# Designing a minibinder against RsfS

The target was the ribosomal silencing factor RsfS from Verrucomicrobiota, a member of a family that keeps ribosomal subunits from joining.

Its binding site spanned a strand surface (Phe40, Asp74, Trp81, Val83, Asp85, Leu90), a loop from Ile33 to Asp38, and a largely helical stretch from Lys98 to Trp108. All complexes described here were computer models, and every outcome was a prediction drawn from them rather than a measurement.

Target sequence: MKKPSGLALAKLCREISLDKKALNPVIIDLRNIASMTDYFVIVSAQSEPQLKAIANALEKTLKDDHGVRPIATDGFPASQWIVVDYGDVLVHIFHETKRKMYALEELWGDAPVIA

Starting binder, 94 residues: MKRLEVSLDMDIDREKKKIKIILKSGDKVVEKEFKVKSDDLEDLADEVTKALKELVVELAEKLGILPGFVAVRVRDGRLLVMILGPGYPVFAVF

A model of the two together, with the target as the first chain:
């Protein structure tokens, strides 16, 4: 069985996040813009416990069902922004107020967006 | 959205095993110079990450903004640096 990567991995991260009631997911295609990574997945949570639940669900499901582990996880529920780094996909889990402040999706106005 | 320009410069002195990092936006400058124990690129990436996280907080304080997210990766024998702050990205290769 082939491990998911790239867009397939980004879509899977979005699905797992939605299962944990994440809001307003987007996938940003950075392949023609940035060398650091290929996709951002950006989702909103409404509470710090939900931030933690989404991050835990990503790590557990991808590890247990797909054999995929992050390179790193950064941030804390109290910081209201957790980043789960899978290499070619970076998952940004924001409390909805912090998402608006950082506005990452606005930094690459020309990048394709996959809702 | 408010756009901000942030620049990153880094100098690696391999003979003296020293790294100097400068992060600036407009007339606000923060910098750090430190010695490293190893010239292994993964070890350098860890040291640079720690220093950049401190500098991003210092710059954020001077600018009155929230601090950015920092990632450093080793790829093709180089350090790739990404900083994502409110209204700015930084991408650099060293």
């Amino acid at each position: 069985m082939k491990k998911p990567s790239g867009l397939a991995l980004a879509k899977l991260c979005r699905e797992i996040s939605l299962d944990k009631k994440a809001l307003n997911p987007v996938i940003i295609d950075l392949r023609n813009i940035a060398s650091m990574t290929d996709y951002f997945v950006i989702v909103s949570a409404q509470s710090e416990p939900q931030l933690k639940a989404i991050a835990n669900a990503l790590e557990k499901t991808l590890k247990d069902d797909h054999g995929v582990r992050p390179i790193a996880t950064d941030g804390f529920p109290a910081s209201q922004w957790i980043v789960v780094d899978y290499g070619d996909v970076l998952v940004h889990i924001f409390h909805e107020t912090k998402r608006k402040m950082y506005a990452l999706e606005e930094l690459w106005g020309d990048a394709p967006v996959i809702a | 959205m408010k756009r901000l320009e942030v620049s990153l410069d880094m100098d690696i002195d391999r003979e003296k095993k020293k790294i100097k990092i400068i992060l600036k936006s407009g007339d606000k400058v923060v910098e750090k110079e430190f010695k490293v124990k190893s010239d292994d690129l993964e070890d350098l990436a860890d040291e640079v990450t720690k220093a950049l996280k401190e500098l991003v907080v210092e710059l954020a304080e001077k600018l009155g903004i929230l601090p950015g997210f920092v990632a450093v990766r080793v790829r093709d024998g180089r350090l790739l640096v990404m900083i994502l702050g409110p209204g700015y990205p930084v991408f650099a290769v060293f």

Each step applied its substitutions to the running best and was compared with it.

## 1. M1P

The binder's first residue, Met1, lay in a loop against target Ala103 and Glu106. With proline there, the design ranked higher and became the running best. Pro1 kept the Ala103 contact but left Glu106. A compact, rigid residue may have suited this chain end better than flexible methionine.

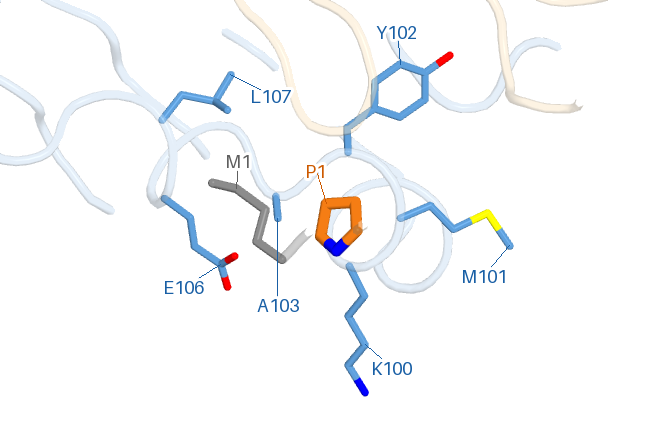
M1P near target Ala103 and Glu106, with the old side chain gray, the new one orange and target residues blue. Here and below, any dashes link polar atoms that lie close in one sampled model; the text goes by what most predictions agree on, which may be fewer bonds.

## 2. V72A/L80H/P89A

In the binder's strands, Val72 grazed target Met36, Leu80 rested on Met36, and Pro89 rested on Leu107. Predicted affinity increased, and all three substitutions were carried forward.

His80 lay against target Ser35 and Met36 and hydrogen-bonded to Ser35, Ala89 met Trp108, and Ala72 stayed peripheral. Binder Ala71 also reached Met36, while Arg73 lost its hydrogen bond to that residue's backbone. Histidine plausibly suited a loop offering both polar and nonpolar partners, but no substitution could be credited individually.

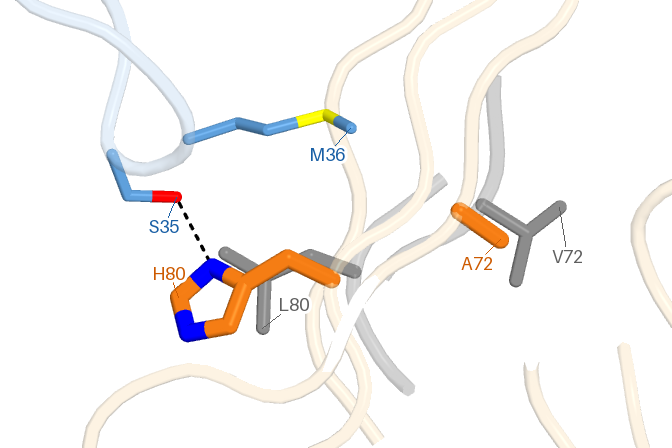
L80H and V72A beside target Ser35 and Met36.

## 3. L66I/G87E/A89M

Binder loop residue Leu66 sat against target Lys98, Met101 and Tyr102. Gly87 brushed Tyr102 and Leu107, and Ala89 touched Trp108. The modelled interaction got much weaker, and the set was discarded.

Neither Ile66 nor Glu87 held a steady contact, and Met89 moved to target Leu107. Binder Arg3 gained a hydrogen bond to the Tyr102 backbone, but Pro67 lost its bond to Tyr102, Lys53 its salt bridge to Asp74, and Met82 its contact with Phe40. Such scattered losses suggested a shifted binder.

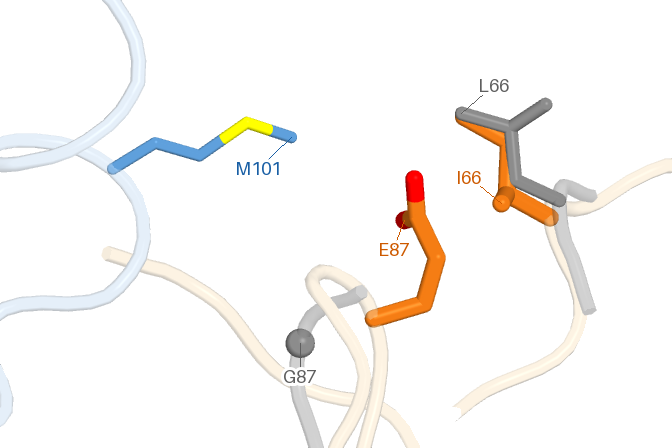
L66I and G87E near target Met101, with the old binder laid onto the new pose.

## 4. R75K

Arg75, on the binder's fourth strand, hydrogen-bonded to the backbone of target Ser35 and Met36 and leaned on Met36. Lysine left predicted affinity about the same, so arginine stayed. Lys75 retained only the Ser35 bond, suggesting that a long, positive hydrogen-bond donor was enough here.

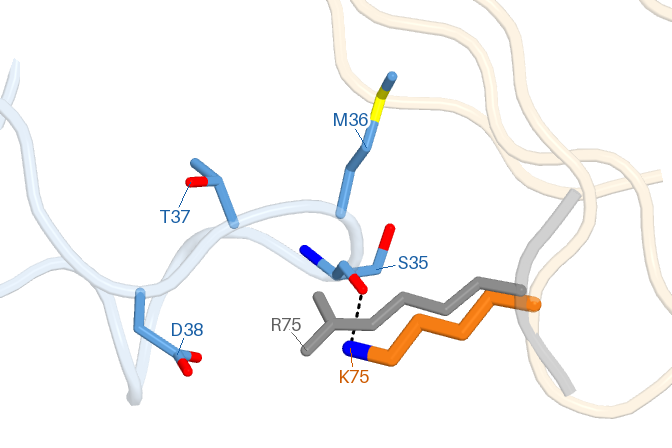
R75K beside the target loop from Ser35 to Asp38.

## 5. F91L

On the binder's sixth strand, Phe91 contacted target Ala34 and Trp108. The leucine variant ranked about level and was not adopted. Leu91 kept Ala34 but lost Trp108, so that aromatic pairing appeared dispensable when a hydrophobic side chain remained.

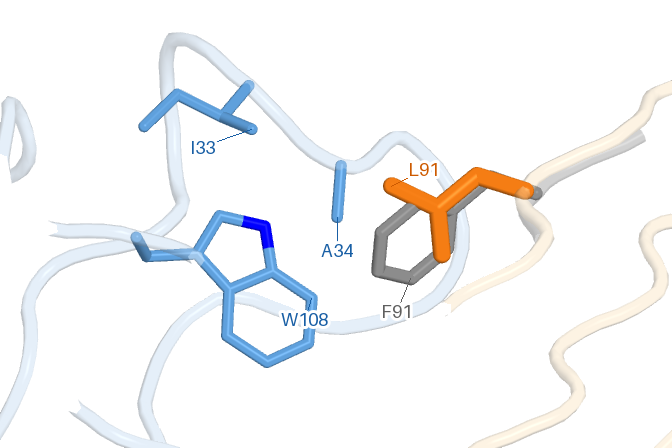
F91L with target Ile33, Ala34 and Trp108.

## 6. K53F

Lys53, in the binder's helix, formed a salt bridge with target Asp74. The modelled interaction was essentially unchanged, and the running best stood. Phe53 found no lasting partner, and binder Leu84 lost contact with target Trp108. The bridge probably contributed little, as is common when water competes for the charges.

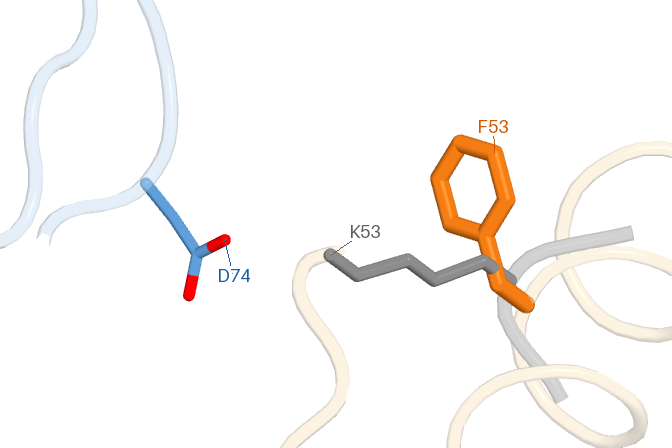
K53F near target Asp74.

## 7. P1F/L66W/Y88F

Binder Pro1 by now touched target Met101, Tyr102 and Ala103. Leu66 lay on Lys98, Met101 and Tyr102, and Tyr88 skimmed Leu107. This design ranked lower and was dropped.

Phe1 contacted target Ala103, Glu106 and Leu107, while Trp66 and Phe88 kept their predecessors' partners. Binder Gly87 gained a backbone hydrogen bond with target Tyr102. The larger rings may have fitted less well, but the contacts revealed no clear culprit.

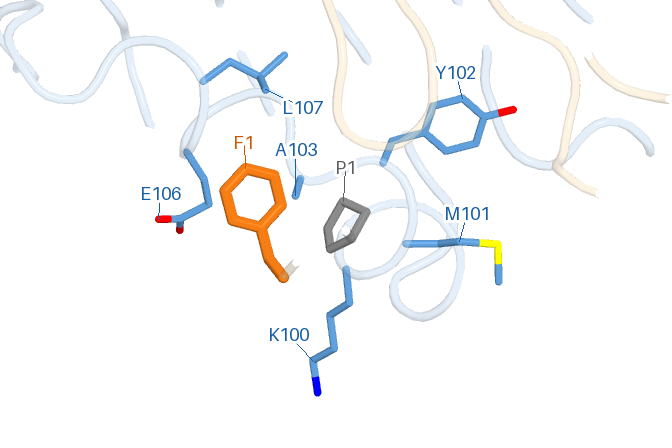
P1F beside target Met101, Tyr102, Ala103, Glu106 and Leu107.

## 8. L66E/V81F/V93A

Binder Leu66 covered target Lys98, Met101 and Tyr102, whereas strand residues Val81 and Val93 only grazed Met36 and Ser35, respectively. Predicted affinity decreased, and none of the substitutions was kept.

Glu66 formed a salt bridge with target Lys98, hydrogen-bonded to Tyr102 and touched Met101. Phe81 and Ala93 remained marginal. Binder Phe69 reached target Phe76 and Gly87 bonded to the Tyr102 backbone, while the Lys53 bridge disappeared. The new polar contacts may not have repaid the loss of leucine, though either valine substitution could also have mattered.

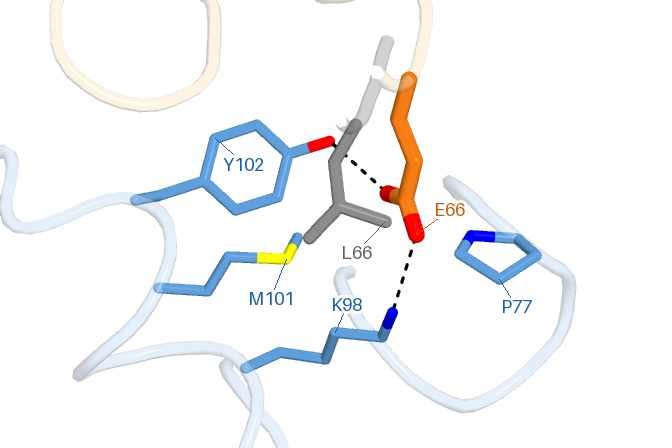
L66E with target Pro77, Lys98, Met101 and Tyr102.

## 9. V70K

Val70, on the binder's fourth strand, made only glancing contact with target Asp74. With lysine, the design ranked far lower and was set aside.

Lys70 had no stable target partner. Binder Leu66 lost Lys98 and Met101, and Lys53 lost Asp74, although Phe69 gained Phe76 and Arg75 gained Thr37 and a salt bridge with Asp88. Valine may have supported the binder's own fold, which a charge could have disturbed.

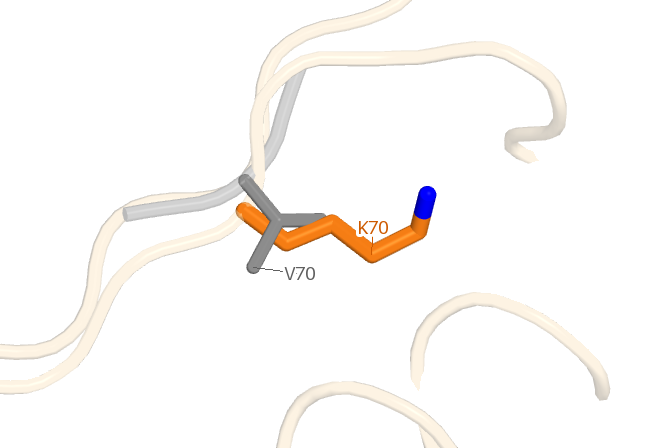
V70K, with no target residue close enough to be drawn.

## 10. L84F

Leu84, on the binder's fifth strand, nestled among target Phe40, Leu104 and Trp108. Predicted affinity fell sharply, so leucine was retained.

Phe84 kept Phe40 and Trp108 but exchanged Leu104 for Leu90. Binder Ala71 lost target Met36 and Met82 lost Phe40, while Gly87 gained a backbone bond with Tyr102. The rigid ring was probably too bulky for this hydrophobic patch and displaced neighbouring contacts.

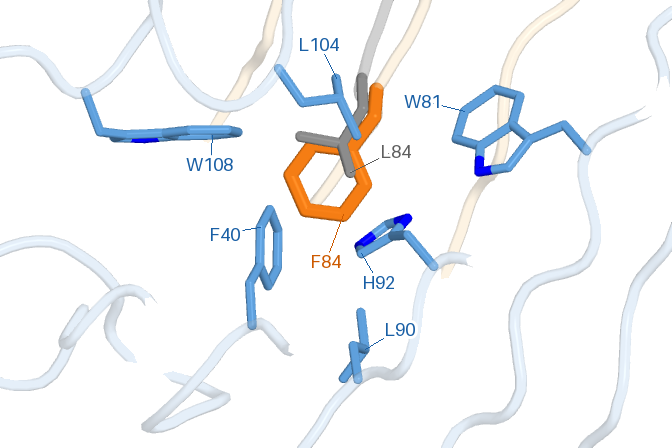
L84F among target Phe40, Leu90, Leu104 and Trp108.

## 11. A71F/R75S/V81I

All three binder residues bordered target Met36: Ala71 rested on it, Arg75 bonded to its backbone and that of Ser35, and Val81 brushed it. The modelled interaction got weaker, leaving the running best in place.

Phe71 added target Val83, Ile81 stayed marginal, and binder Arg73 regained its bond to Met36. Ser75 made no steady contact. Serine's short reach was a plausible cause, though the other substitutions could not be excluded.

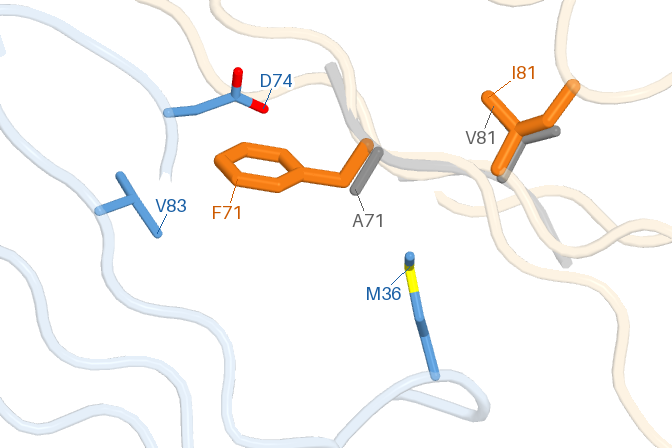
A71F and V81I with target Met36, Asp74 and Val83.

## 12. A72K/R75Y/V81P

Binder Ala72 and Val81 lay at the fringe of target Met36, while Arg75 held the backbone of Ser35 and Met36. The variant ranked much lower and was not carried forward.

None of the new residues kept a steady target contact. Binder Ala71 and Arg73 stopped packing against Met36, and Leu66 left Lys98, although Arg73 bonded to the Met36 backbone and Pro1 reached Glu106. Proline lacks a backbone NH and may have disrupted the binder's sheet, compounding the loss of arginine.

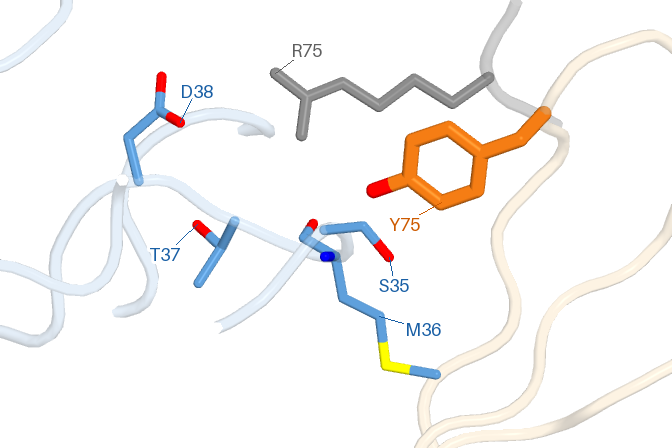
R75Y beside target Ser35, Met36, Thr37 and Asp38.

## 13. Y88I

Tyr88, on the binder's sixth strand, only skimmed target Leu107. Isoleucine brought a large decrease in predicted affinity and was discarded. Ile88 skimmed Leu107 too, so the contacts did not explain the result. The ring may have had a role within the binder.

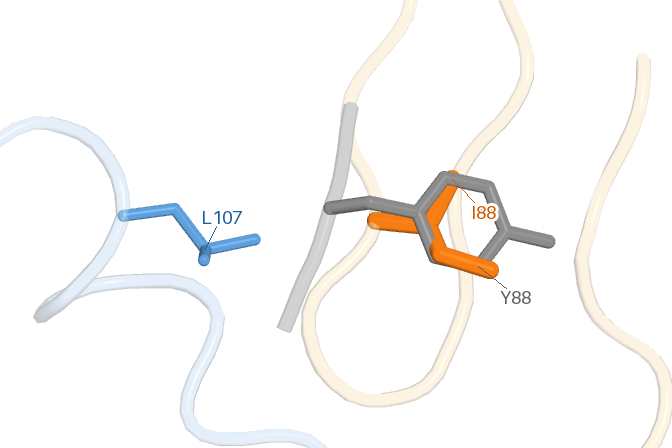
Y88I near target Leu107.

## 14. L66E

This step changed only binder Leu66, which lay on target Lys98, Met101 and Tyr102. The design ranked lower, and leucine stayed.

Glu66 packed against target Lys98, formed a salt bridge with it and hydrogen-bonded to Tyr102. It no longer touched Met101, which binder Pro86 reached instead. As suspected in step 8, polar bonds apparently could not replace leucine's nonpolar fit, perhaps because stripping water from a carboxylate is costly.

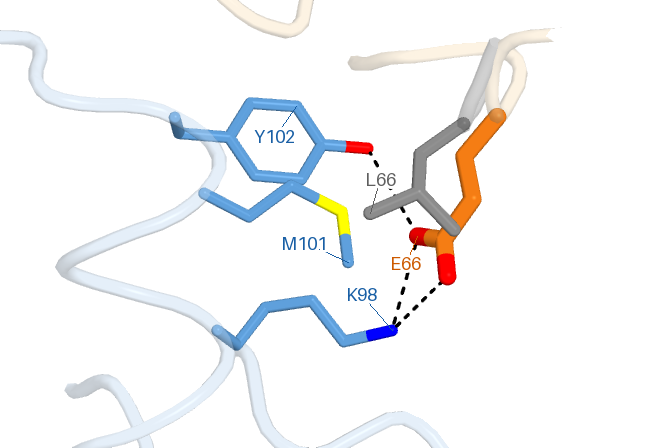
L66E against target Lys98, Met101 and Tyr102.

## 15. R3P

Arg3, in the binder's opening loop, leaned on target Leu107. The modelled interaction weakened with proline, which was not kept. Pro3 made no lasting contact, suggesting that arginine's long side chain had supplied useful packing.

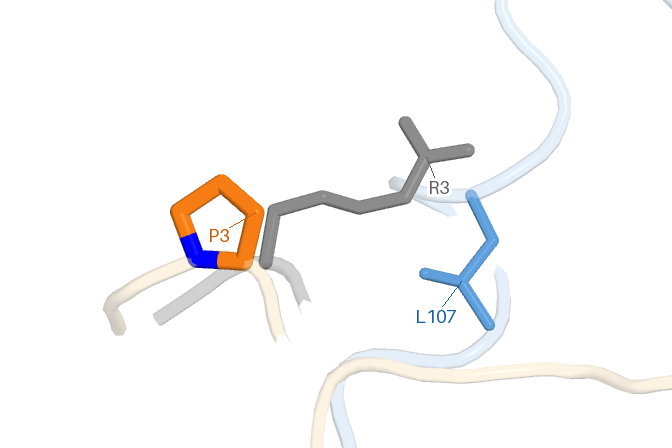
R3P near target Leu107.

## 16. F69E

Phe69, on the binder's fourth strand, had covered target Asp74, Trp81, Val83 and Leu90 in the starting design. Predicted affinity dropped steeply with glutamate, so phenylalanine remained.

Glu69 packed only against Trp81 and brought its negative charge close to Asp74. Binder Ala71 also lost target Met36. Charge repulsion and lost hydrophobic coverage probably both contributed.

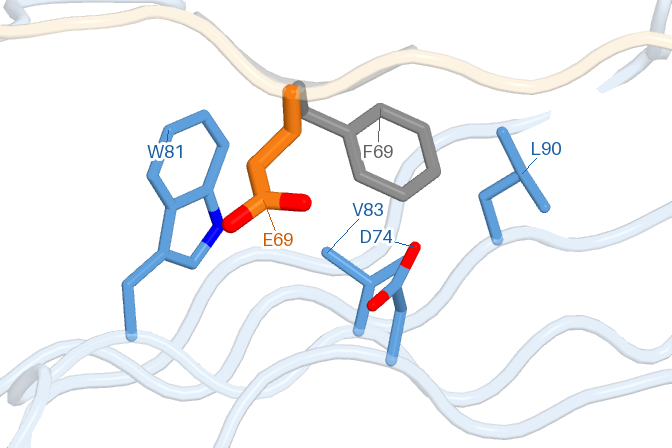
F69E with target Asp74, Trp81, Val83 and Leu90.

## 17. A71L

Ala71, on the same binder strand, touched target Met36. The leucine variant ranked higher and became the running best. Leu71 kept Met36 and also reached Leu90, probably filling hydrophobic space that alanine had left open. Phenylalanine had added a contact here too, but its own effect in step 11 was never isolated.

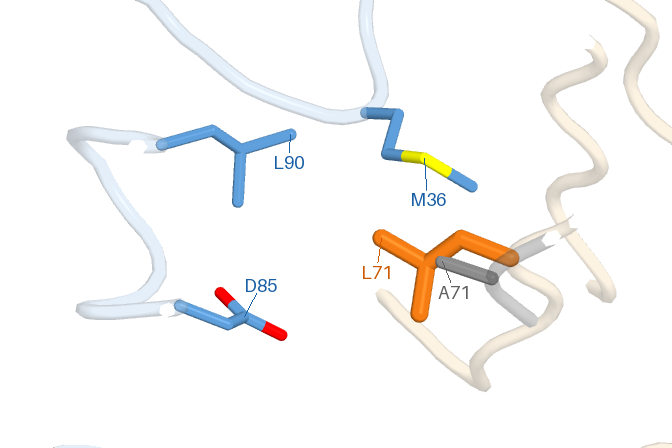
A71L with target Met36, Asp85 and Leu90.

## The resulting design

The best design overall carried M1P/A71L/V72A/L80H/P89A. It ranked far higher than the starting binder, and its interface was predicted with confidence.

Final sequence: PKRLEVSLDMDIDREKKKIKIILKSGDKVVEKEFKVKSDDLEDLADEVTKALKELVVELAEKLGILPGFVLARVRDGRLHVMILGPGYAVFAVF

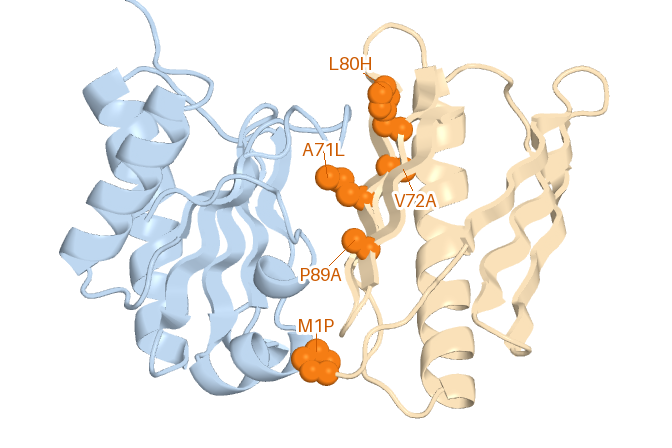
The final complex, with the target pale blue, the binder pale orange and side chains that differ from the start as orange spheres.

## What RsfS wants from a binder

The predictions favored well-fitted hydrophobic side chains: binder Phe69 over target Trp81 and Val83, Leu71 against Met36 and Leu90, Leu84 among Phe40, Leu104 and Trp108, and Leu66 on Met101 and Tyr102. At the edges, they favored binder Pro1 and Arg3 and tolerated leucine at position 91.

Along the target's Ser35–Met36 loop, the models supported a long hydrogen-bond donor, arginine or lysine, at binder position 75. His80 also bonded there, though it was tested only alongside Ala72 and Ala89. The Lys53 salt bridge appeared optional.

The predictions disfavored glutamate at binder positions 66 and 69, phenylalanine at 84 and proline at 3. They also favored keeping Val70 and Tyr88, whose replacement was costly despite their minimal contact with the target.